# Fitting a nanobody to an AbiEi antitoxin domain protein

How can a binder cover exposed aromatic and aliphatic side chains while also satisfying the charges and backbone polar groups between them? This is the problem posed by a site on the AbiEi antitoxin C-terminal domain-containing protein from Bifidobacterium.

Target sequence: MILHRLAFVGAVRKLDNASAYRTEDANTLYGRGAIIHSVAPYGTVCCAVTAAWVWLGGEFPKTIDIVSTSHFRTLTYGRKIRVFNRNAPQGHLTSIGDLHITTPQRTACDIALLSEEEAGEIYANETVCALMETYGFRPTDCLDILAANRFWQNSPRAKQFFRIIEHCF

Starting nanobody: EVQLVESGGGVVQPGGSLRLSCVASRITERSIYMAWYRQTPGNQRDWLATISYEGSASYADSVKGRFTVSRDNAKNTVYLQMNSLRPEDTALYYCRDSDEHYWGQGTLVTVSS

Folding the sequences together gives this model.
């Protein structure tokens, strides 16, 4: 009941029927990291659209995107969990507080690799450019990741995306 | 509240070197990505380099091979080693936590003969 009233006045945003986050907590990197940590399955790595939200802010993602190293099953806790099975070696990972998350560079690769259906309302150009501007990296950093992983689905399209996207800098 | 303090600027001859430092104070949380920028008179700030907490670095083409960013996490300090300096490197140099929108006062580098 109190969460419903707080959401009505814009003080919090609902995550599900029983939990919410304070709107002001989403204004900082560590705040967004804590929000996702509170709803992500235990022991998982945040990736793709969800990771982009942690790094950049903006609209809260419709799904909680996680990396499964192999056969991790989707955990359902009244939240929509989306599982990606692309391997994330140590160099693609970092931590924000207790949250394990893909680096901005790997997150940009994940965004470029999304199918149109997986991307939903996310615009790959805008999201990748924002990551590069905010966290200071180049398309070549992403091309290196893709070159080391040439068998990922959509890898050729993602490589072409980064070769074209030079105006971000 | 987080404060970033740049230092190490000065006057140097072309071809010379300087090492800039950036100390983060009153941080209770680690800075995941730290970056260096510079600003010349009448222009926007230019990104130069970014370094992750784990030590991975990226550079703008204009400084690649001449500048090296590094960090000492125990001291909450980020460094910019600037070699083979040119007159066009004359600028006010800033460091930044990539999630913060604050800009410090910067440290002035002047490269002149």
């Amino acid at each position: 009941m109190i969460l419903h009233r707080l959401a009505f006045v814009g003080a919090v945003r609902k995550l599900d029927n029983a939990s919410a986050y304070r709107t002001e907590d989403a204004n900082t990197l560590y705040g967004r990291g804590a929000i996702i940590h509170s709803v992500a399955p235990y022991g998982t790595v945040c990736c793709a659209v969800t990771a982009a939200w942690v790094w950049l802010g903006g609209e809260f993602p419709k799904t909680i995107d996680i990396v499964s190293t192999s056969h991790f099953r989707t955990l359902t806790y009244g939240r929509k969990i989306r599982v990606f099975n692309r391997n994330a070696p140590q160099g693609h990972l970092t931590s924000i507080g207790d949250l394990h998350i893909t680096t901005p560079q790997r997150t940009a690769c994940d965004i470029a690799l999304l199918s149109e259906e997986e991307a939903g309302e996310i615009y790959a150009n805008e999201t990748v450019c924002a990551l590069m501007e905010t966290y200071g990296f180049r398309p070549t950093d992403c091309l290196d990741i893709l070159a080391a992983n040439r068998f990922w689905q959509n890898s050729p399209r993602a490589k072409q995306f980064f070769r074209i996207i030079e105006h971000c800098f | 509240e987080v404060q970033l303090v740049e230092s190490g600027g000065g006057v140097v001859q072309p071809g010379g070197s300087l090492r800039l430092s950036c100390v983060a104070s009153r941080i209770t949380e680690r800075s995941i990505y730290m970056a260096w920028y510079r600003q010349t008179p009448g222009n926007q700030r230019d990104w130069l380099a970014t370094i992750s907490y784990e030590g991975s670095a990226s550079y703008a083409d204009s400084v690649k091979g001449r500048f090296t960013v590094s960090r000492d996490n125990a001291k909450n300090t980020v460094y910019l080693q600037m070699n083979s300096l040119r007159p066009e490197d004359t600028a006010l140099y800033y460091c930044r936590d990539s999630d913060e929108h604050y800009w410090g006062q910067g440290t002035l580098v002047t490269v002149s003969s």

All structures and outcomes here are computed, and none has been checked by experiment. Numbering runs sequentially along each chain, without an antibody scheme. The binder meets the target through its framework and three variable loops, CDR1 to CDR3. Each candidate edits the reference, the best design so far, and is compared with it.

## S31I+I32P

What happens when CDR1 takes S31I+I32P?

Result: The modelled interface deteriorates sharply, and the edits are dropped. Binder S31 has no steady partner, but I32 rests against target Y30 and W55. The candidate cannot be placed reliably. Proline may disturb this hydrophobic contact or bend the loop, though its effect cannot be separated from that of S31I.

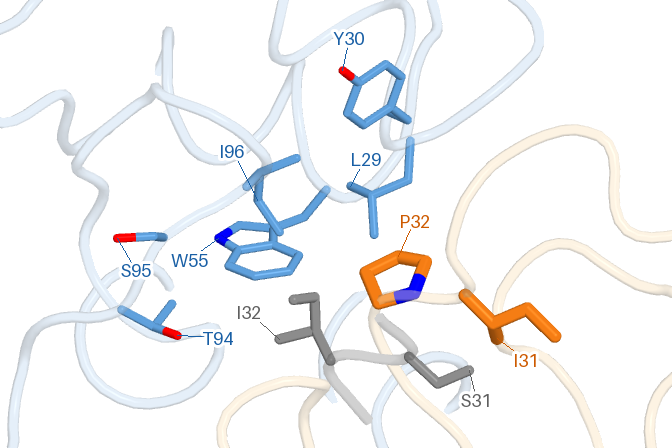
S31I+I32P near target L29, Y30, W55 and I96, with old side chains gray, new ones orange and target residues blue. In every panel, a dashed line is a polar contact in that particular model; the text goes by what most predictions agree on, which may be fewer bonds.

## I32P+S98A

How does I32P fare alongside S98A in CDR3?

Result: Predicted binding is much weaker, so the reference stands. Binder I32 normally meets target Y30 and W55, while binder S98 lies against target Y135. Contacts with aromatic rings are thus edited in both loops, and no dependable pose emerges to show which matters.

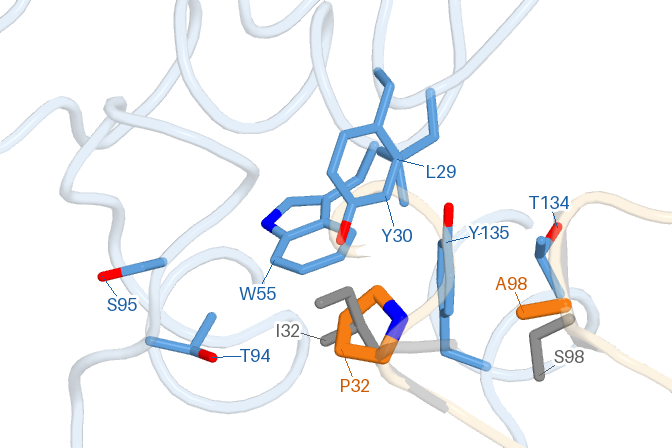
I32P+S98A laid onto the reference pose, near target Y30, W55 and Y135.

## Y33R+S98A

What follows from pairing Y33R in CDR1 with S98A?

Result: The pair is computed to be highly unfavorable and is discarded. Binder Y33 nestles against target W55, P104 and Y135, whereas the candidate finds no convincing placement. A flexible, charged arginine plausibly suits this cluster of rings less well than tyrosine, although the pair does not isolate it.

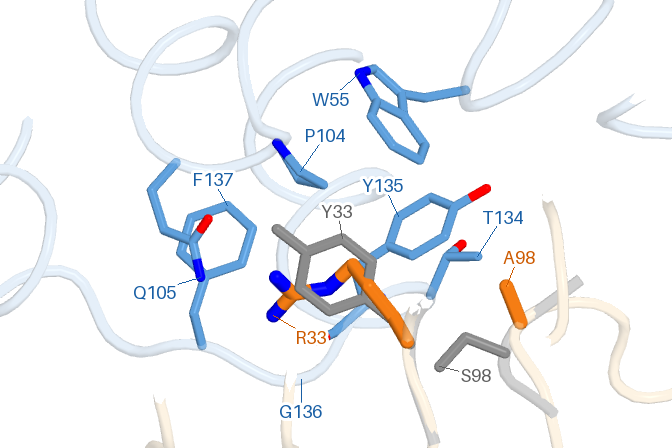
Y33R+S98A overlaid on the reference pose, near target W55, P104 and Y135.

## S58T+D99P

What do S58T in CDR2 and D99P in CDR3 do together?

Result: The modelled interface improves, and both edits enter the reference. Binder S58 touches target F137 and hydrogen-bonds to target D141; threonine instead bonds to the backbone of target G136. Binder D99 contacts target L29, bonds to its backbone and forms a salt bridge with target R32. Proline gives up those polar links and sits against target L29 and Y135, while binder E100 takes over bonding to the L29 backbone.

Added nonpolar contact and a stiffer loop may repay the lost salt bridge, but either edit could contribute.

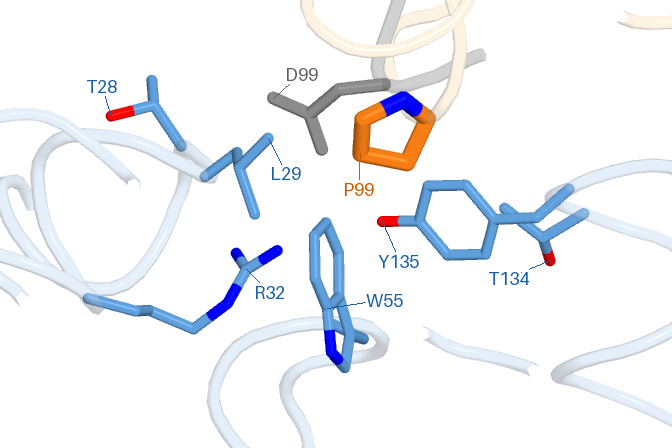
D99P among target L29, R32, W55 and Y135.

## E54V

How does the CDR2 edit E54V affect the design?

Result: Predicted binding is greatly reduced, and glutamate stays. Binder E54 hydrogen-bonds to target T94, whereas the shorter, nonpolar valine finds no lasting partner. A bond appears between binder Y37 and the backbone of target E133, but apparently cannot compensate.

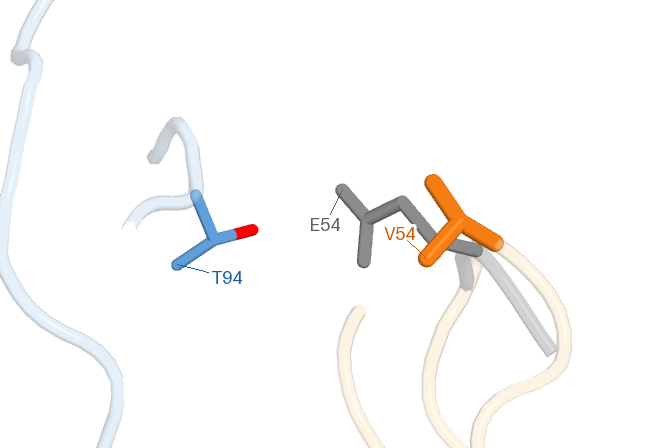
E54V beside target T94.

## S98N

What does S98N do in CDR3?

Result: The modelled interface deteriorates badly, so the edit is left behind. In this reference, binder S98 bonds to the backbone of target T134 and touches target Y135. With asparagine, the binder's position becomes uncertain. Since asparagine can also form hydrogen bonds, its extra bulk is a likely difficulty.

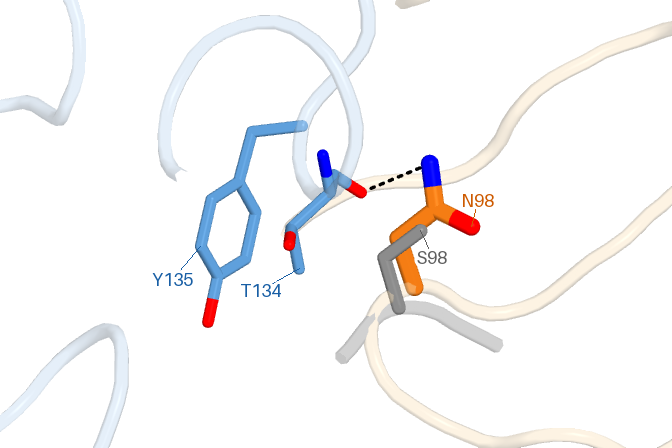
S98N beside target T134 and Y135.

## R96Y

What is the effect of R96Y, also in CDR3?

Result: Predicted binding is far weaker, and arginine is retained. Binder R96 only grazes target E133 and T134, yet the tyrosine candidate has no reliable pose. Such light contacts do not explain so large a loss.

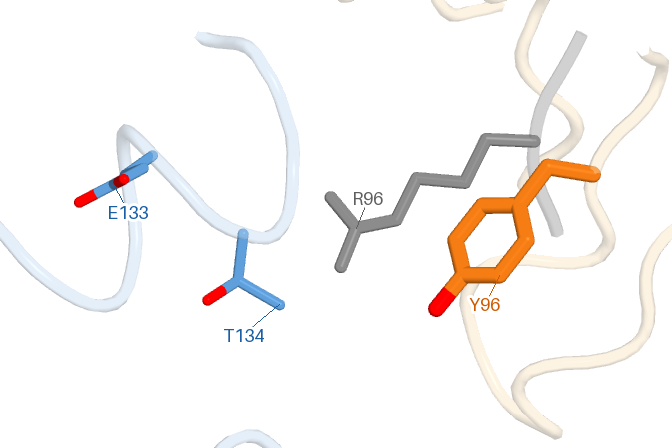
R96Y beside target E133 and T134.

## E29F+I32P

How does CDR1 respond to E29F+I32P?

Result: Predicted binding is reduced, and neither edit is kept. Binder E29 leans on target Y30, but phenylalanine makes no steady contact. At binder position 32, proline touches target L29 and I96 in place of Y30 and W55. Elsewhere, binder E100 gains contact with target T28, and binder T50 loses its bond to the backbone of target Y135.

Poorer coverage of target Y30 may be the cost. Every candidate containing I32P fares worse, which casts suspicion on proline without isolating it.

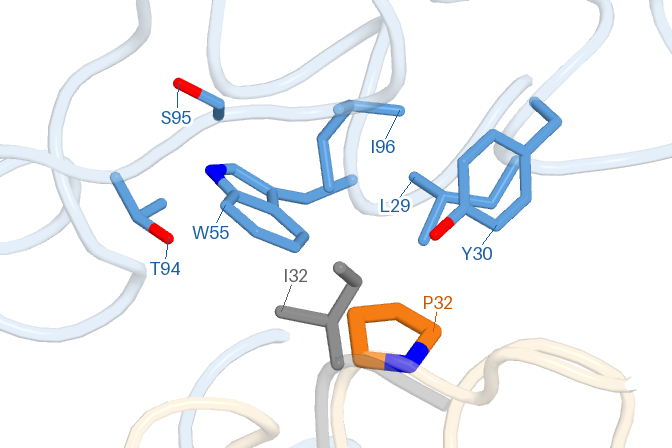
I32P among target L29, Y30, W55 and I96.

## Y33F

What happens when Y33F removes a hydroxyl from CDR1?

Result: This edit is computed to be strongly unfavorable, so tyrosine remains. Phenylalanine keeps the ring that meets target W55, P104 and Y135, yet the model no longer settles on a trustworthy pose. Together with the arginine candidate, this suggests that both ring and hydroxyl matter. No hydrogen bond to the target is seen for that hydroxyl, so its role is unexplained.

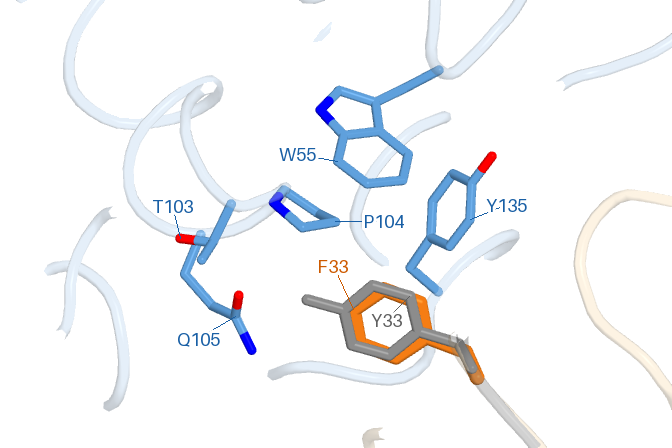
Y33F among target W55, T103, P104, Q105 and Y135.

## E100L

How does the design fare with E100L in CDR3?

Result: Predicted binding becomes much weaker, and the reference is unchanged. Binder E100 supplies the bond to the backbone of target L29 that appears with S58T+D99P. Leucine's side chain cannot hydrogen-bond, which may be why this candidate lacks a well-defined placement.

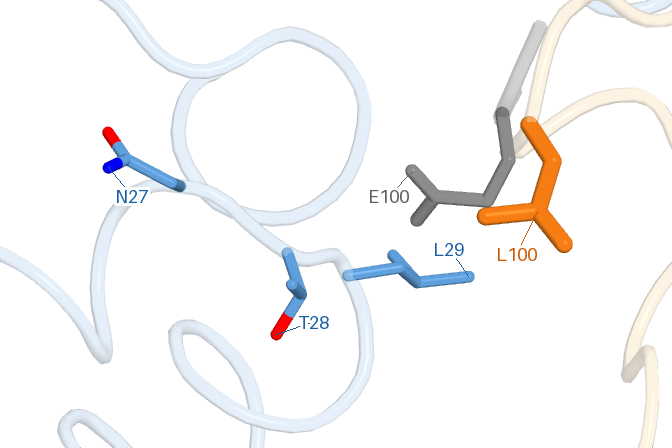
E100L beside target N27, T28 and L29.

## S98A

What does S98A do on its own?

Result: Predicted binding is stronger, and S98A joins S58T+D99P in the reference. Alanine keeps serine's contact with target Y135 while giving up its bond to the backbone of target T134. Burying a hydroxyl means stripping away water, a cost that this bond may not repay. A preference for a small, nonpolar side chain also fits the asparagine result.

The earlier losses involving S98A now point toward its partners, I32P and Y33R, although those candidates come from a different reference.

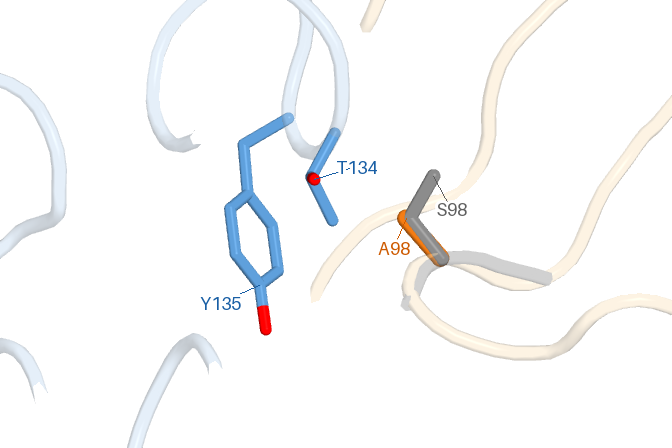
S98A beside target T134 and Y135.

## R30N+P99D

What comes of R30N in CDR1 with P99D in CDR3?

Result: The modelled interface deteriorates severely, and both edits are dropped. Binder R30 bonds through its own backbone to target Y30 and also reaches the backbone of target S95. Binder P99 lies against target L29 and Y135. The candidate yields no credible pose. Aspartate at 99 is compatible with a pose in the starting design, so the loss may depend on the surrounding edits.

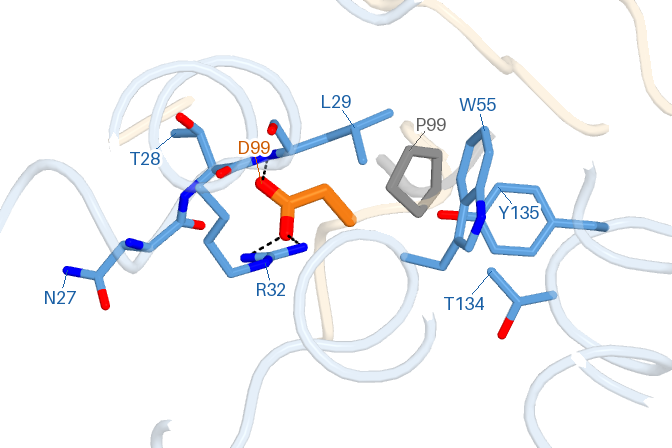
P99D among target L29, R32, W55 and Y135.

## R30W+P99Q

How do the same positions respond to R30W+P99Q?

Result: Predicted binding is greatly reduced, leaving the reference in place. Tryptophan replaces the flexible arginine that reaches target S95, and glutamine replaces the compact ring against target L29 and Y135. Lost reach and a looser CDR3 are both plausible causes, but the placement is too uncertain to reveal new contacts.

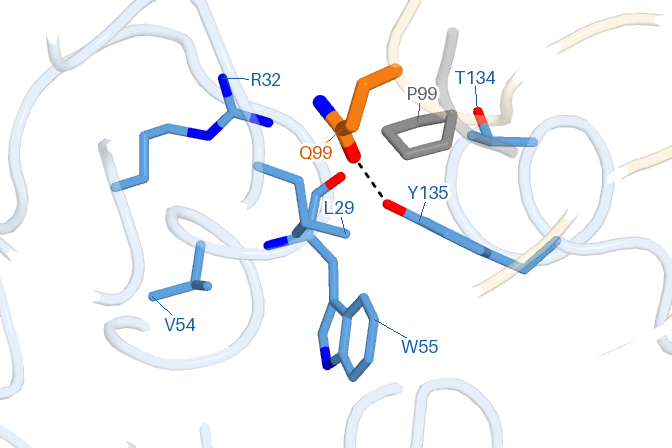
P99Q among target L29, R32, V54, W55 and Y135.

## R30N+T58S

What happens when R30N is paired with T58S in CDR2?

Result: The combination is computed to be unfavorable and is set aside. Binder N30 keeps the backbone bond to target Y30 but loses the link to target S95, probably because it is shorter than arginine. Binder S58 touches target F137, as threonine does in this reference, but bonds to target D141 instead of the G136 backbone. Each edit removes a bond to the target's backbone, and either could account for the decline.

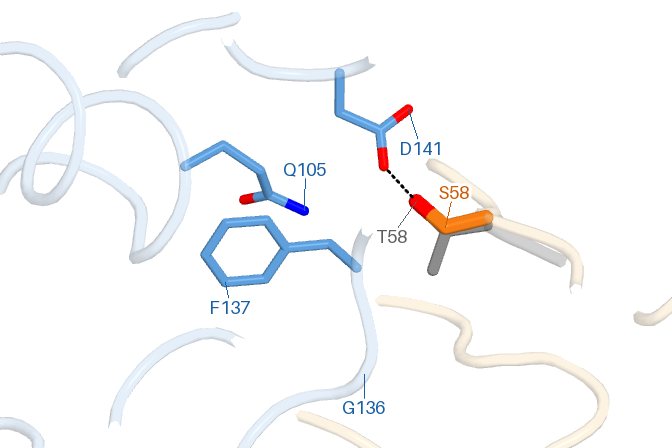
T58S among target Q105, G136, F137 and D141.

## E29D+Y59I

What is the effect of E29D in CDR1 with Y59I in CDR2?

Result: Predicted binding is far weaker, and neither edit is carried forward. Binder D29 still touches target Y30, as glutamate does. Binder Y59 only brushes target R138, and isoleucine has no steady partner. Further away, binder W47 loses contact with target R138, and binder R96 loses the bond it makes in this reference to the backbone of target T134. The pair may therefore shift how the binder sits.

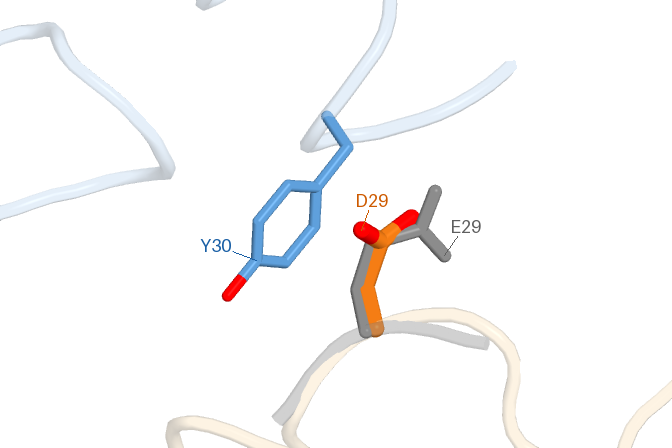
E29D beside target Y30.

## The final design and what the target wants

The best design carries S58T+S98A+D99P. Its predicted binding is much stronger than that of the start, and its interface is modelled with confidence.

Final sequence: EVQLVESGGGVVQPGGSLRLSCVASRITERSIYMAWYRQTPGNQRDWLATISYEGSATYADSVKGRFTVSRDNAKNTVYLQMNSLRPEDTALYYCRDAPEHYWGQGTLVTVSS

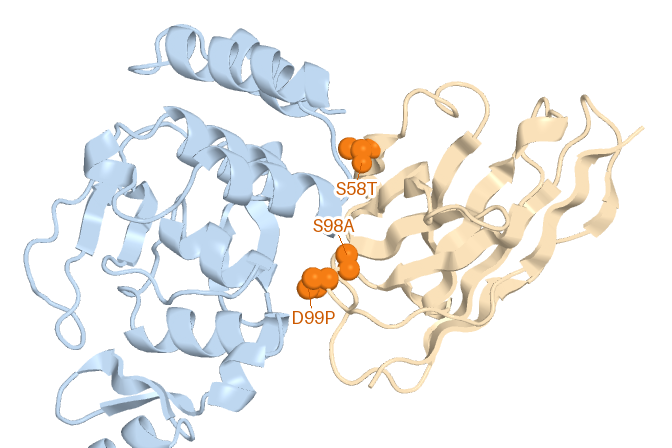
The final complex, with the target pale blue, the binder pale orange and the side chains changed by S58T+S98A+D99P as orange spheres.

In CDR1, the predictions favor tyrosine at binder position 33, against target W55, P104 and Y135. Binder E29 and I32 cover target Y30, with I32 now also touching target I96. A long hydrogen-bond donor, binder R30, reaches the backbone of target S95.

In CDR2, they favor polar side chains: binder E54 for target T94, and threonines at 50 and 58 for the backbone of target Y135 and G136. The binder's framework W47 adds a broad ring against target G136 and R138.

In CDR3, they favor compact, nonpolar A98 and P99 against target Y135, with the proline also covering target L29. On either side, binder R96 and E100 bond to the backbone of target T134 and L29, respectively.

The predictions argue most directly against enlarging binder position 98, removing the hydroxyl at 33, or placing hydrophobic side chains at 54, 96 and 100. Proline at 32 and replacements for R30 also look unfavorable, though that evidence comes only from paired edits.